Side-chain changes in a minibinder against an OST-HTH/LOTUS domain

Target, an OST-HTH/LOTUS domain-containing protein from Sphingomonadaceae: MKKPPTAAVPLIRTALAQLDDLDSWHSLGAVGSRLNVLLSDFDPRTYGCSKLLSLIEKSGAFNVRRDDLRVYIRPKKD

Starting binder, 89 residues: PSLKERLLARVQKAQEEAFQLLYLEVEKETEEMKEVEREIAEDIKEFQELIKEIENSGGEDLEKFAKRFEEIAEKFAKRYKRFVELLSQ

A model of the two together, with the target as the first chain:
């Protein structure tokens, strides 16, 4: 049974915190690399998504900024 | 930073670039695109193996590691170009 995208939020937030400043914009690639360190078998398909960007967007917990192929992510502020 | 630390940062940066491509949304997952994605995933594994070797070294063999990095990076640059070409089709 696949997990909902929101279930990935704590893991993604942990990855962002380990990249230094949780509230800064971080590249998708840096987040992906850190996730792989935290969980070597990390796979967006566990959450019903084929790609990390789709997972981040469907989770609803992150702002996304895009400049061509460069994608940056930071947590939404409540 | 030391020569070891600078080389490690370069390899890590290249690996991040590879993850960036691997994790973008792709509208058309053609067989050609899937093959490039598999090749990028292999480059990521090669970068990771090199990162581990550099981290475990005492600073010897940096020339060997730098040459290995350039070999992997050259392959990845070709995949990067192919990925961009396929996106524009």
């Amino acid at each position: 049974m696949k997990k909902p995208p929101t279930a990935a939020v704590p893991l993604i937030r942990t990855a962002l915190a380990q990249l230094d400043d949780l509230d800064s914009w971080h590249s998708l690639g840096a987040v992906g690399s850190r996730l792989n360190v935290l969980l070597s078998d990390f796979d967006p398909r566990t959450y019903g998504c084929s790609k990390l960007l789709s997972l981040i967007e469907k989770s609803g917990a992150f702002n996304v900024r895009r400049d061509d192929l460069r994608v940056y992510i930071r947590p939404k502020k409540d | 930073p030391s020569l070891k630390e600078r080389l490690l940062a370069r390899v890590q940066k290249a690996q991040e670039e590879a993850f960036q491509l691997l994790y973008l949304e792709v509208e058309k997952e053609t067989e050609e695109m899937k093959e490039v994605e598999r090749e990028i995933a292999e480059d990521i594994k090669e970068f990771q193996e090199l990162i581990k070797e550099i981290e475990n070294s005492g600073g010897e063999d940096l020339e060997k590691f730098a040459k290995r990095f350039e070999e992997i990076a050259e392959k990845f640059a070709k995949r990067y170009k192919r990925f961009v070409e396929l996106l524009s089709q």

The site was a largely helical face of the target. The binder's first helix lay over target Leu28, Gly29, Ala30, Gly32, Ser33 and Asn36, and its end reached Pro44, Leu52 and Leu53. The following binder loop met target Leu53, Ser54, Leu69 and Val71, while binder Glu29 and Glu37 formed salt bridges with target Lys51. All structures and binding outcomes here were computed, and none was measured. Each candidate changed the binder and was compared with the baseline, the best design up to that point.

Candidate 1. Glu25→Tyr. This loop glutamate lay against target Leu53 and Ser54, hydrogen-bonded to the serine, and sat near the like charge of target Glu57. The predicted binding verdict was much worse. Tyrosine only grazed target Lys51, Leu53, Ser54 and Arg66. Removing a possible repulsion apparently did not make up for a bulky ring that neither packed well nor kept the hydrogen bond.

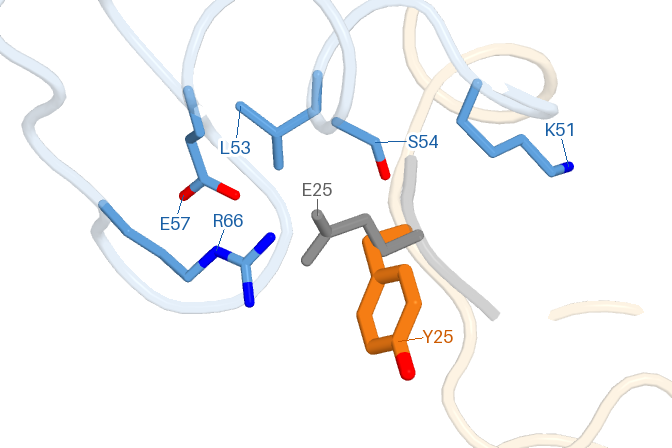
Glu25→Tyr near target Leu53, Ser54 and Glu57, with the old side chain gray, the new one orange and target residues blue. In every panel, a dashed line is a polar contact in that particular model; a bond that most other predictions lack is treated as absent in the text.

Candidate 2. Phe19→Tyr. The phenylalanine, in the first helix, covered target Gly29, Gly32, Ser33 and Asn36. Swapped into the baseline, the change boosted predicted binding. Tyrosine covered the same residues, and hydrogen bonds appeared from binder Tyr23 to target Asn36 and from the binder Leu24 backbone to target Lys51. Glycines leave a flat surface for a ring, and the hydroxyl may have suited its polar rim. Tyr19 was carried forward.

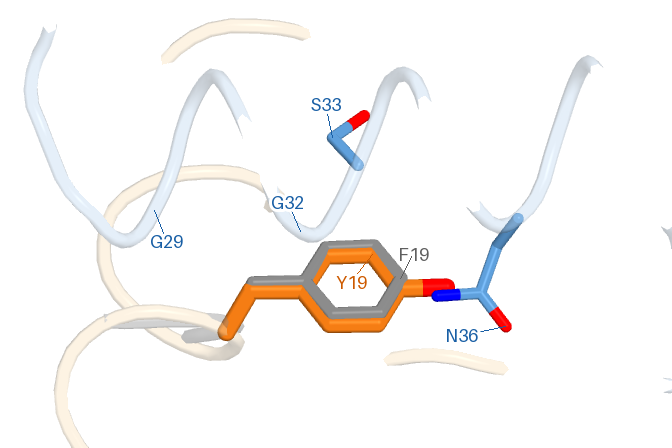
Phe19→Tyr with target Gly29, Gly32, Ser33 and Asn36.

Candidate 3. Lys34→Glu. This lysine in the second helix had no stable contact with the target. The change kept predicted affinity about at baseline. Glutamate made no lasting contact either, and the bond from binder Leu24 to target Lys51 dropped out. The position was probably too remote for its charge to matter, and Lys34 stayed.

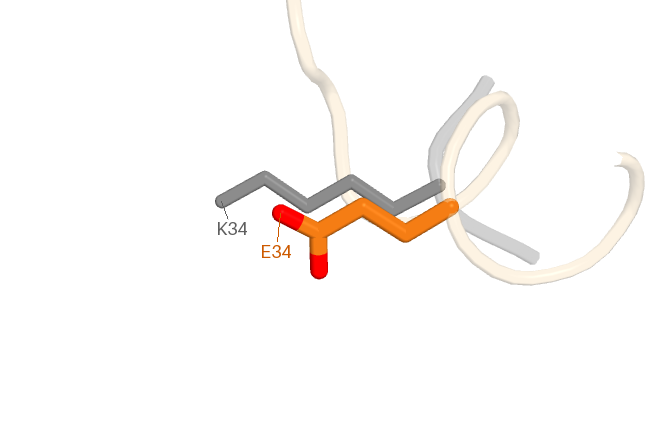
Lys34→Glu, with no target residue near enough to be drawn.

Candidate 4. Leu24→Phe. The loop leucine rested against target Leu28 and Leu69, with its backbone bonded to target Lys51. Modelled binding worsened sharply. Phenylalanine kept that bond and met target Leu69 and Val71, but binder Tyr23 lost its backbone-to-backbone hydrogen bond with target Leu53. The rigid ring may have shifted the end of the helix.

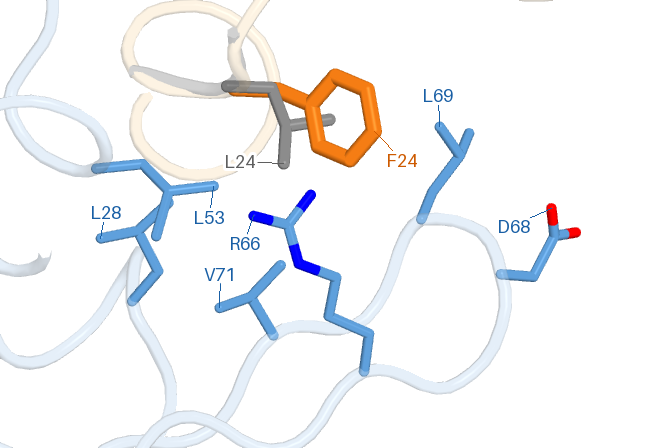
Leu24→Phe among target Leu28, Leu53, Leu69 and Val71.

Candidate 5. Tyr23→Lys. At the end of the first helix, this tyrosine nestled among target Leu28, Gly32, Pro44 and Leu52, bonded to Asn36, and paired its backbone with that of Leu53. The change severely impaired predicted binding. The binder could no longer be placed on the target with confidence, so no new contacts could be read. A flexible, charged chain was probably a poor fit for this mostly nonpolar pocket.

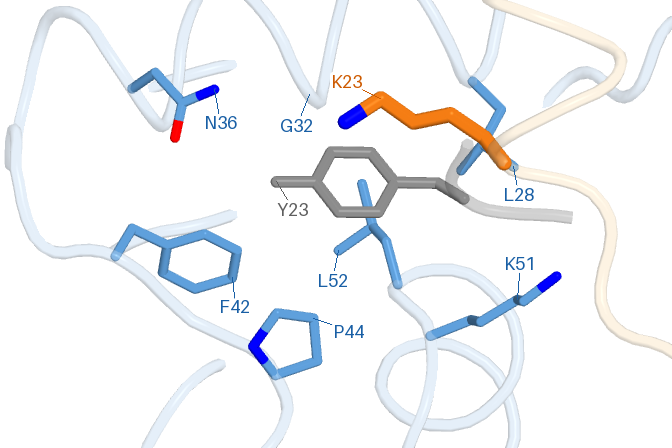
Tyr23→Lys with target Leu28, Asn36, Pro44 and Leu52.

Candidate 6. Gln15→Asp. The glutamine, in the first helix, only brushed target Ser33. The change lowered expected affinity by a large margin. Aspartate gained a hydrogen bond to that serine, while binder Tyr23 lost its bond to target Asn36. This exchange hardly explained so large a drop, though aspartate's poor fit within helices may have contributed.

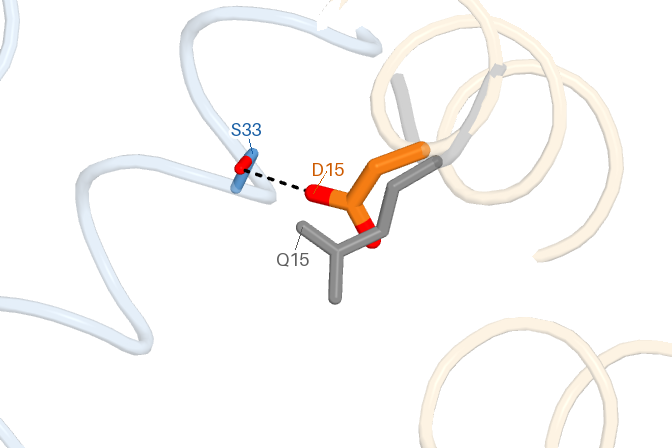
Gln15→Asp beside target Ser33.

Candidate 7. Gln15→Asn + Glu25→Met. The glutamine skimmed target Ser33, and the glutamate touched target Leu53 and bonded to Ser54. The computed verdict was far worse. Asparagine still skimmed Ser33, and methionine lay against Ser54 without a hydrogen bond. Binder Tyr19 gained a bond to target Asn36, but binder Tyr23 lost its bonds to target Asn36 and Leu53, and binder Leu24 its bond to target Lys51. The helix end seemed to have loosened, though neither change could be blamed alone.

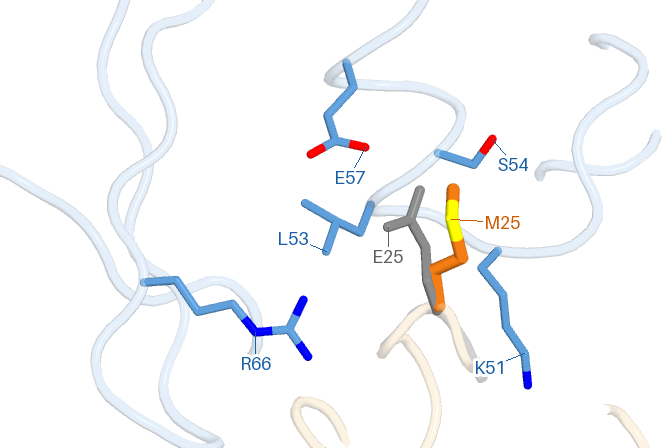
Glu25→Met near target Leu53, Ser54 and Glu57.

Candidate 8. Gln20→Trp + Val84→Phe. The glutamine, in the first helix, bonded to the backbone of target Gly29 and Leu69, and the valine, in the third, just reached Leu69. Together the changes did not appreciably alter predicted binding. Tryptophan kept the Leu69 bond and lay against target Leu69 and Arg70, and phenylalanine also settled on Leu69. Binder Gln15 gained a bond to target Ser33, but the bonds from binder Tyr23 to target Asn36 and binder Leu24 to target Lys51 disappeared. Gains and losses may have cancelled, and neither change was kept.

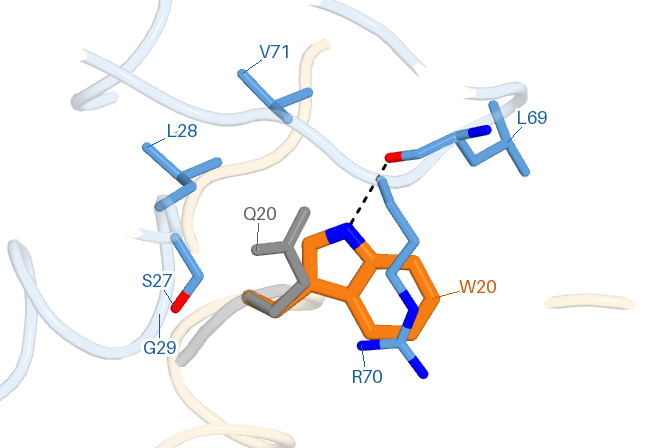
Gln20→Trp with target Gly29, Leu69 and Arg70.

Candidate 9. Tyr23→Phe. The tyrosine filled the pocket lined by target Leu28, Gly32, Pro44 and Leu52 and bonded to target Asn36. Predicted affinity fell far below baseline. The complex had no reliable modelled arrangement. Since only the hydroxyl had been removed, a ring alone seemed insufficient here.

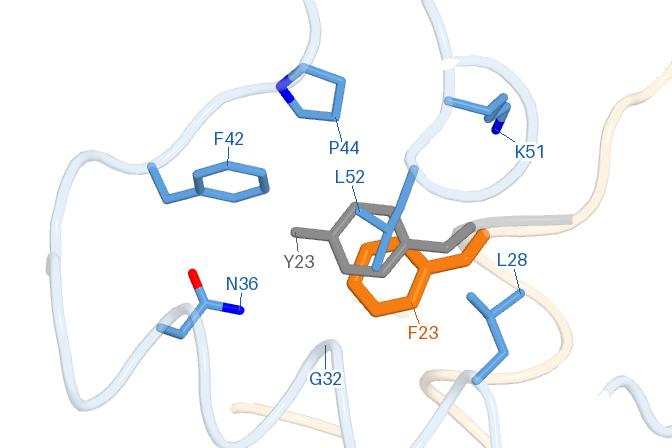
Tyr23→Phe with target Leu28, Asn36, Pro44 and Leu52.

Candidate 10. Tyr19→Ala. The ring spanned target Gly29, Gly32, Ser33 and Asn36. In the model, binding became much worse. Alanine scarcely reached Ser33. Binder Tyr23 exchanged target Pro44 for Gly29, binder Leu87 met target Leu69, and the bonds from binder Gln20 to target Gly29 and binder Leu24 to target Lys51 were lost. A methyl group probably left a gap that let the binder shift.

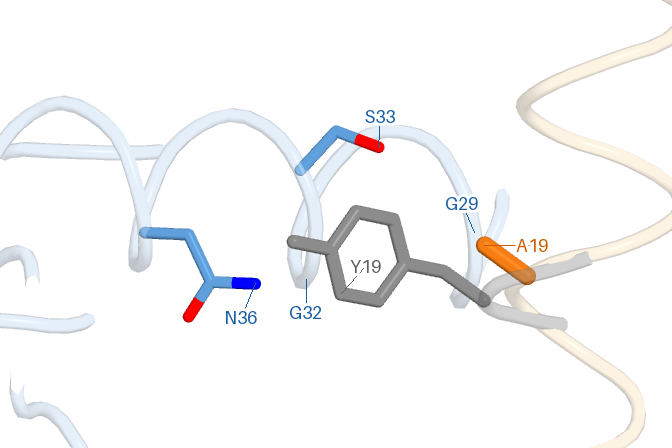
Tyr19→Ala with target Gly29, Gly32, Ser33 and Asn36.

Candidate 11. Gln20→Gly. The glutamine hydrogen-bonded to the backbone of target Gly29 and Leu69. The change strengthened predicted binding. Glycine made only faint contact with target Leu28 and Gly29, so those bonds appeared dispensable. The contacts did not explain the gain, though dropping the side chain may have let the helices sit more comfortably together. Gly20 joined the baseline.

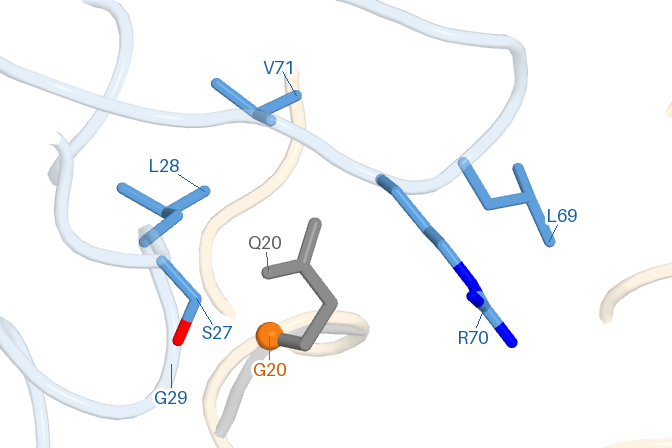
Gln20→Gly near target Leu28, Gly29 and Leu69.

Candidate 12. Glu25→Asp + Gln48→Asn. The glutamate touched target Leu53 and bonded to Ser54, close to Glu57, while the glutamine in the second helix had no stable target contact. The pair raised predicted affinity. Aspartate stayed against Leu53 and near Glu57 but gave up Ser54, and asparagine remained out of contact. Binder Gln12 and Gln15 gained hydrogen bonds to target Ser33. A shorter acid may have seated the loop better, but the changes were not tested separately. Both were carried forward.

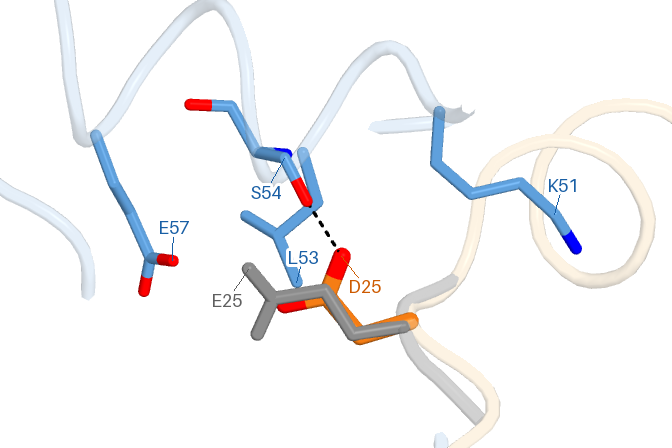
Glu25→Asp with target Leu53, Ser54 and Glu57.

Candidate 13. Tyr23→Asp. The tyrosine contacted target Leu28, Gly32, Pro44 and Leu52 and bonded to Asn36 and Leu53. The predicted verdict was worse. Aspartate retained Leu28, Leu52 and the Leu53 backbone bond. Binder Leu24 picked up target Val71, but binder Gln12 and Gln15 released target Ser33, and binder Tyr80 left target Leu69. The short, charged side chain probably underfilled the pocket.

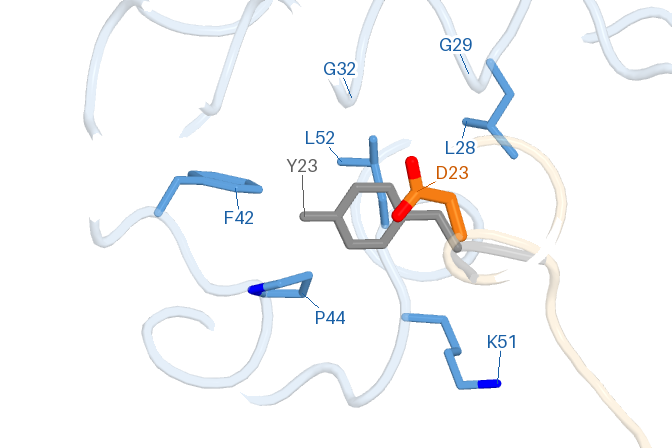
Tyr23→Asp with target Leu28, Gly32, Pro44 and Leu52.

Candidate 14. Glu16→Gln + Tyr19→Phe. The glutamate, in the first helix, lay on target Gly29 and Ala30, and the tyrosine on Gly29, Gly32, Ser33 and Asn36. The pair impaired modelled binding. Both replacements kept those contacts, but binder Gln12, Tyr23 and Tyr80 lost their links to target Ser33, Asn36 and Leu69, respectively. Candidate 2 suggested the missing hydroxyl as a cause, although this pair could not isolate it.

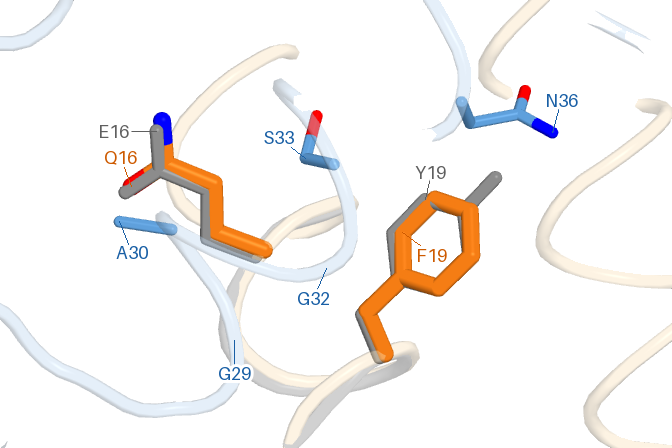
Glu16→Gln + Tyr19→Phe with target Gly29, Ala30, Gly32, Ser33 and Asn36.

Candidate 15. Leu22→Asp. This leucine, late in the first helix, engaged target Lys51 only through a backbone hydrogen bond. The change greatly lowered expected affinity. Aspartate kept that bond but formed no salt bridge. Binder Gln12, Tyr19 and Leu24 lost their links to target Ser33, Gly32 and Lys51, respectively. The leucine may have supported the binder's own fold in a way that a short acid could not.

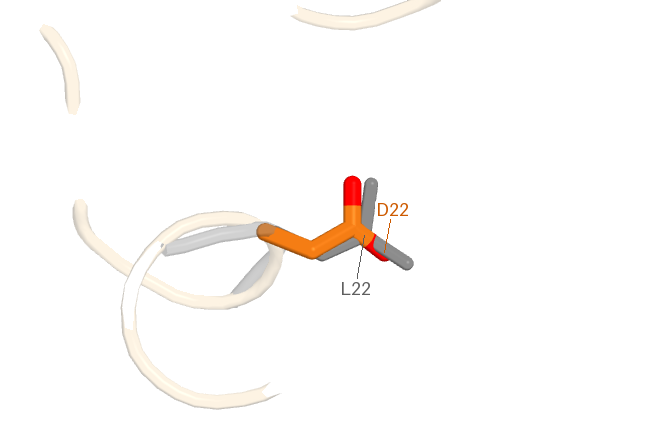
Leu22→Asp, with no target residue close enough to be shown.

Candidate 16. Tyr19→His. The tyrosine lay across target Gly29, Gly32, Ser33 and Asn36. Computed binding was far worse. Histidine covered only Gly29 and Ser33, and binder Gln12 lost its bond to the serine. As with alanine, binder Tyr23 traded target Pro44 for Gly29 and binder Leu87 met target Leu69, this time joined by binder Leu21. The smaller, more polar ring seemed unable to hold the helix in position.

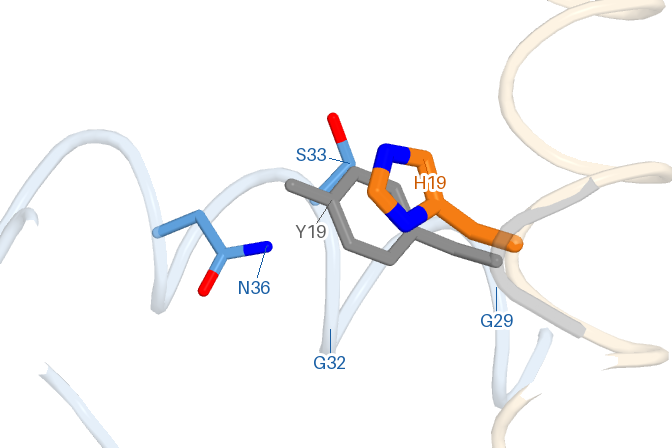
Tyr19→His with target Gly29, Gly32, Ser33 and Asn36.

Candidate 17. Tyr23→Phe, now on the baseline carrying Gly20, Asp25 and Asn48. The tyrosine still occupied its pocket, touching target Pro44 and bonding to Asn36. The change heavily impaired predicted binding. Phenylalanine kept target Leu28, Gly32, Leu52 and the Leu53 backbone bond, but lost Pro44 and Asn36. Binder Tyr19 slipped off target Gly32, and binder Asp25 touched target Ser54. The hydroxyl probably helped seat the ring, though the contacts did not show why phenylalanine cost more than aspartate.

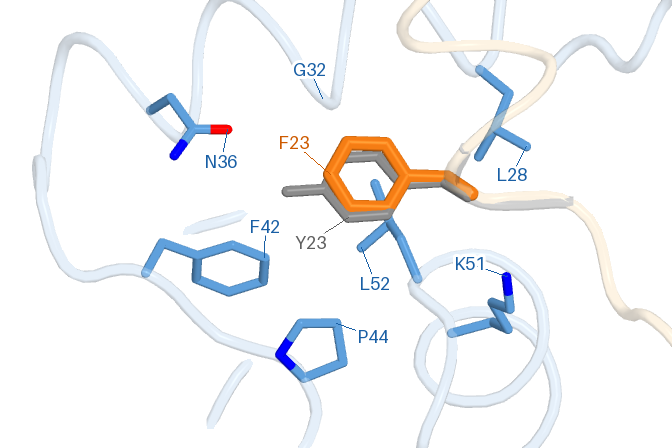
Tyr23→Phe with target Leu28, Gly32, Pro44 and Leu52.

Candidate 18. Tyr19→Phe, alone. The tyrosine covered target Gly29, Gly32, Ser33 and Asn36. The change lowered predicted affinity. Phenylalanine covered the same patch, but binder Gln12 and Gln15 lost their bonds to target Ser33, and binder Tyr23 its bond to target Asn36. The hydroxyl seemed to support neighbouring bonds indirectly, and its removal could have accounted for candidate 14 without Glu16→Gln.

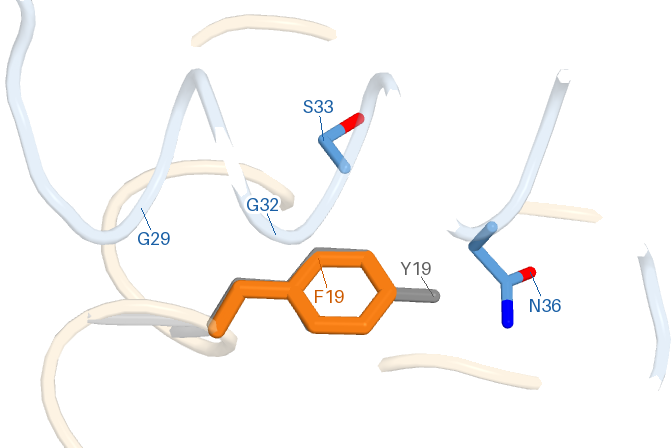
Tyr19→Phe with target Gly29, Gly32, Ser33 and Asn36.

Candidate 19. Leu24→Met. In this baseline the leucine lay against target Arg66 and bonded through its backbone to target Lys51. Modelled binding held about steady. Methionine exchanged those contacts for one with target Leu69. A flexible chain of similar size apparently fitted where phenylalanine had not, but it offered no advantage and Leu24 stayed.

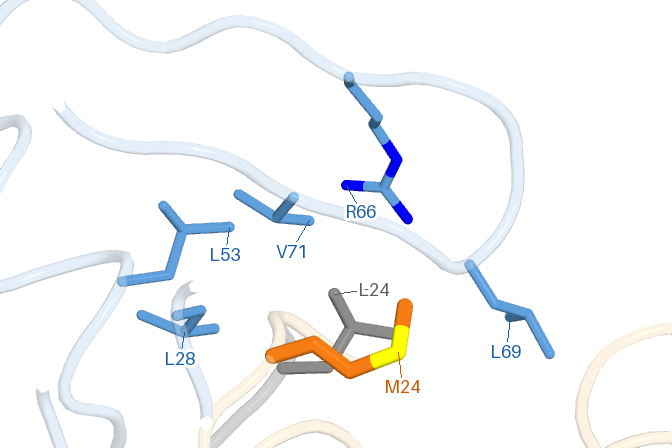
Leu24→Met near target Leu28, Arg66 and Leu69.

The best design was candidate 12, carrying Phe19→Tyr + Gln20→Gly + Glu25→Asp + Gln48→Asn. Its interface was modelled with confidence, and it was predicted to bind far better than the start.

Final binder: PSLKERLLARVQKAQEEAYGLLYLDVEKETEEMKEVEREIAEDIKEFNELIKEIENSGGEDLEKFAKRFEEIAEKFAKRYKRFVELLSQ

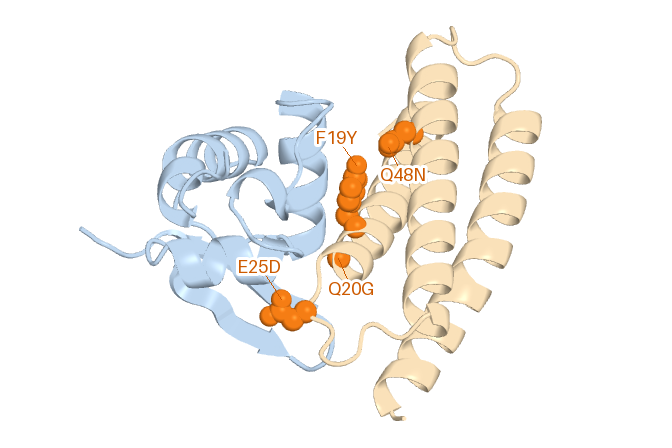
The final complex, with the target pale blue, the binder pale orange and side chains that differ from the start as orange spheres.

The predictions favored an interface carried by tyrosines at binder positions 19 and 23. Tyr19 covered the flat patch at target Gly29 and Gly32, where phenylalanine was second best and histidine or alanine far poorer. Tyr23 filled the pocket of target Leu28, Pro44 and Leu52 while bonding to Asn36 and the Leu53 backbone, and no replacement tried matched it.

Around these, the predictions favored glycine over glutamine at binder position 20, leucine at 22, leucine or methionine at 24, and an acid at 25, despite nearby target Glu57. The best design also kept binder Gln12 and Gln15 on target Ser33 and binder Glu29 and Glu37 on target Lys51, though of these only Gln15 was varied. The changes to avoid, by prediction, were aromatic rings at binder positions 24 and 25, aspartate at 15 or 22, and the loss of either tyrosine's ring or hydroxyl.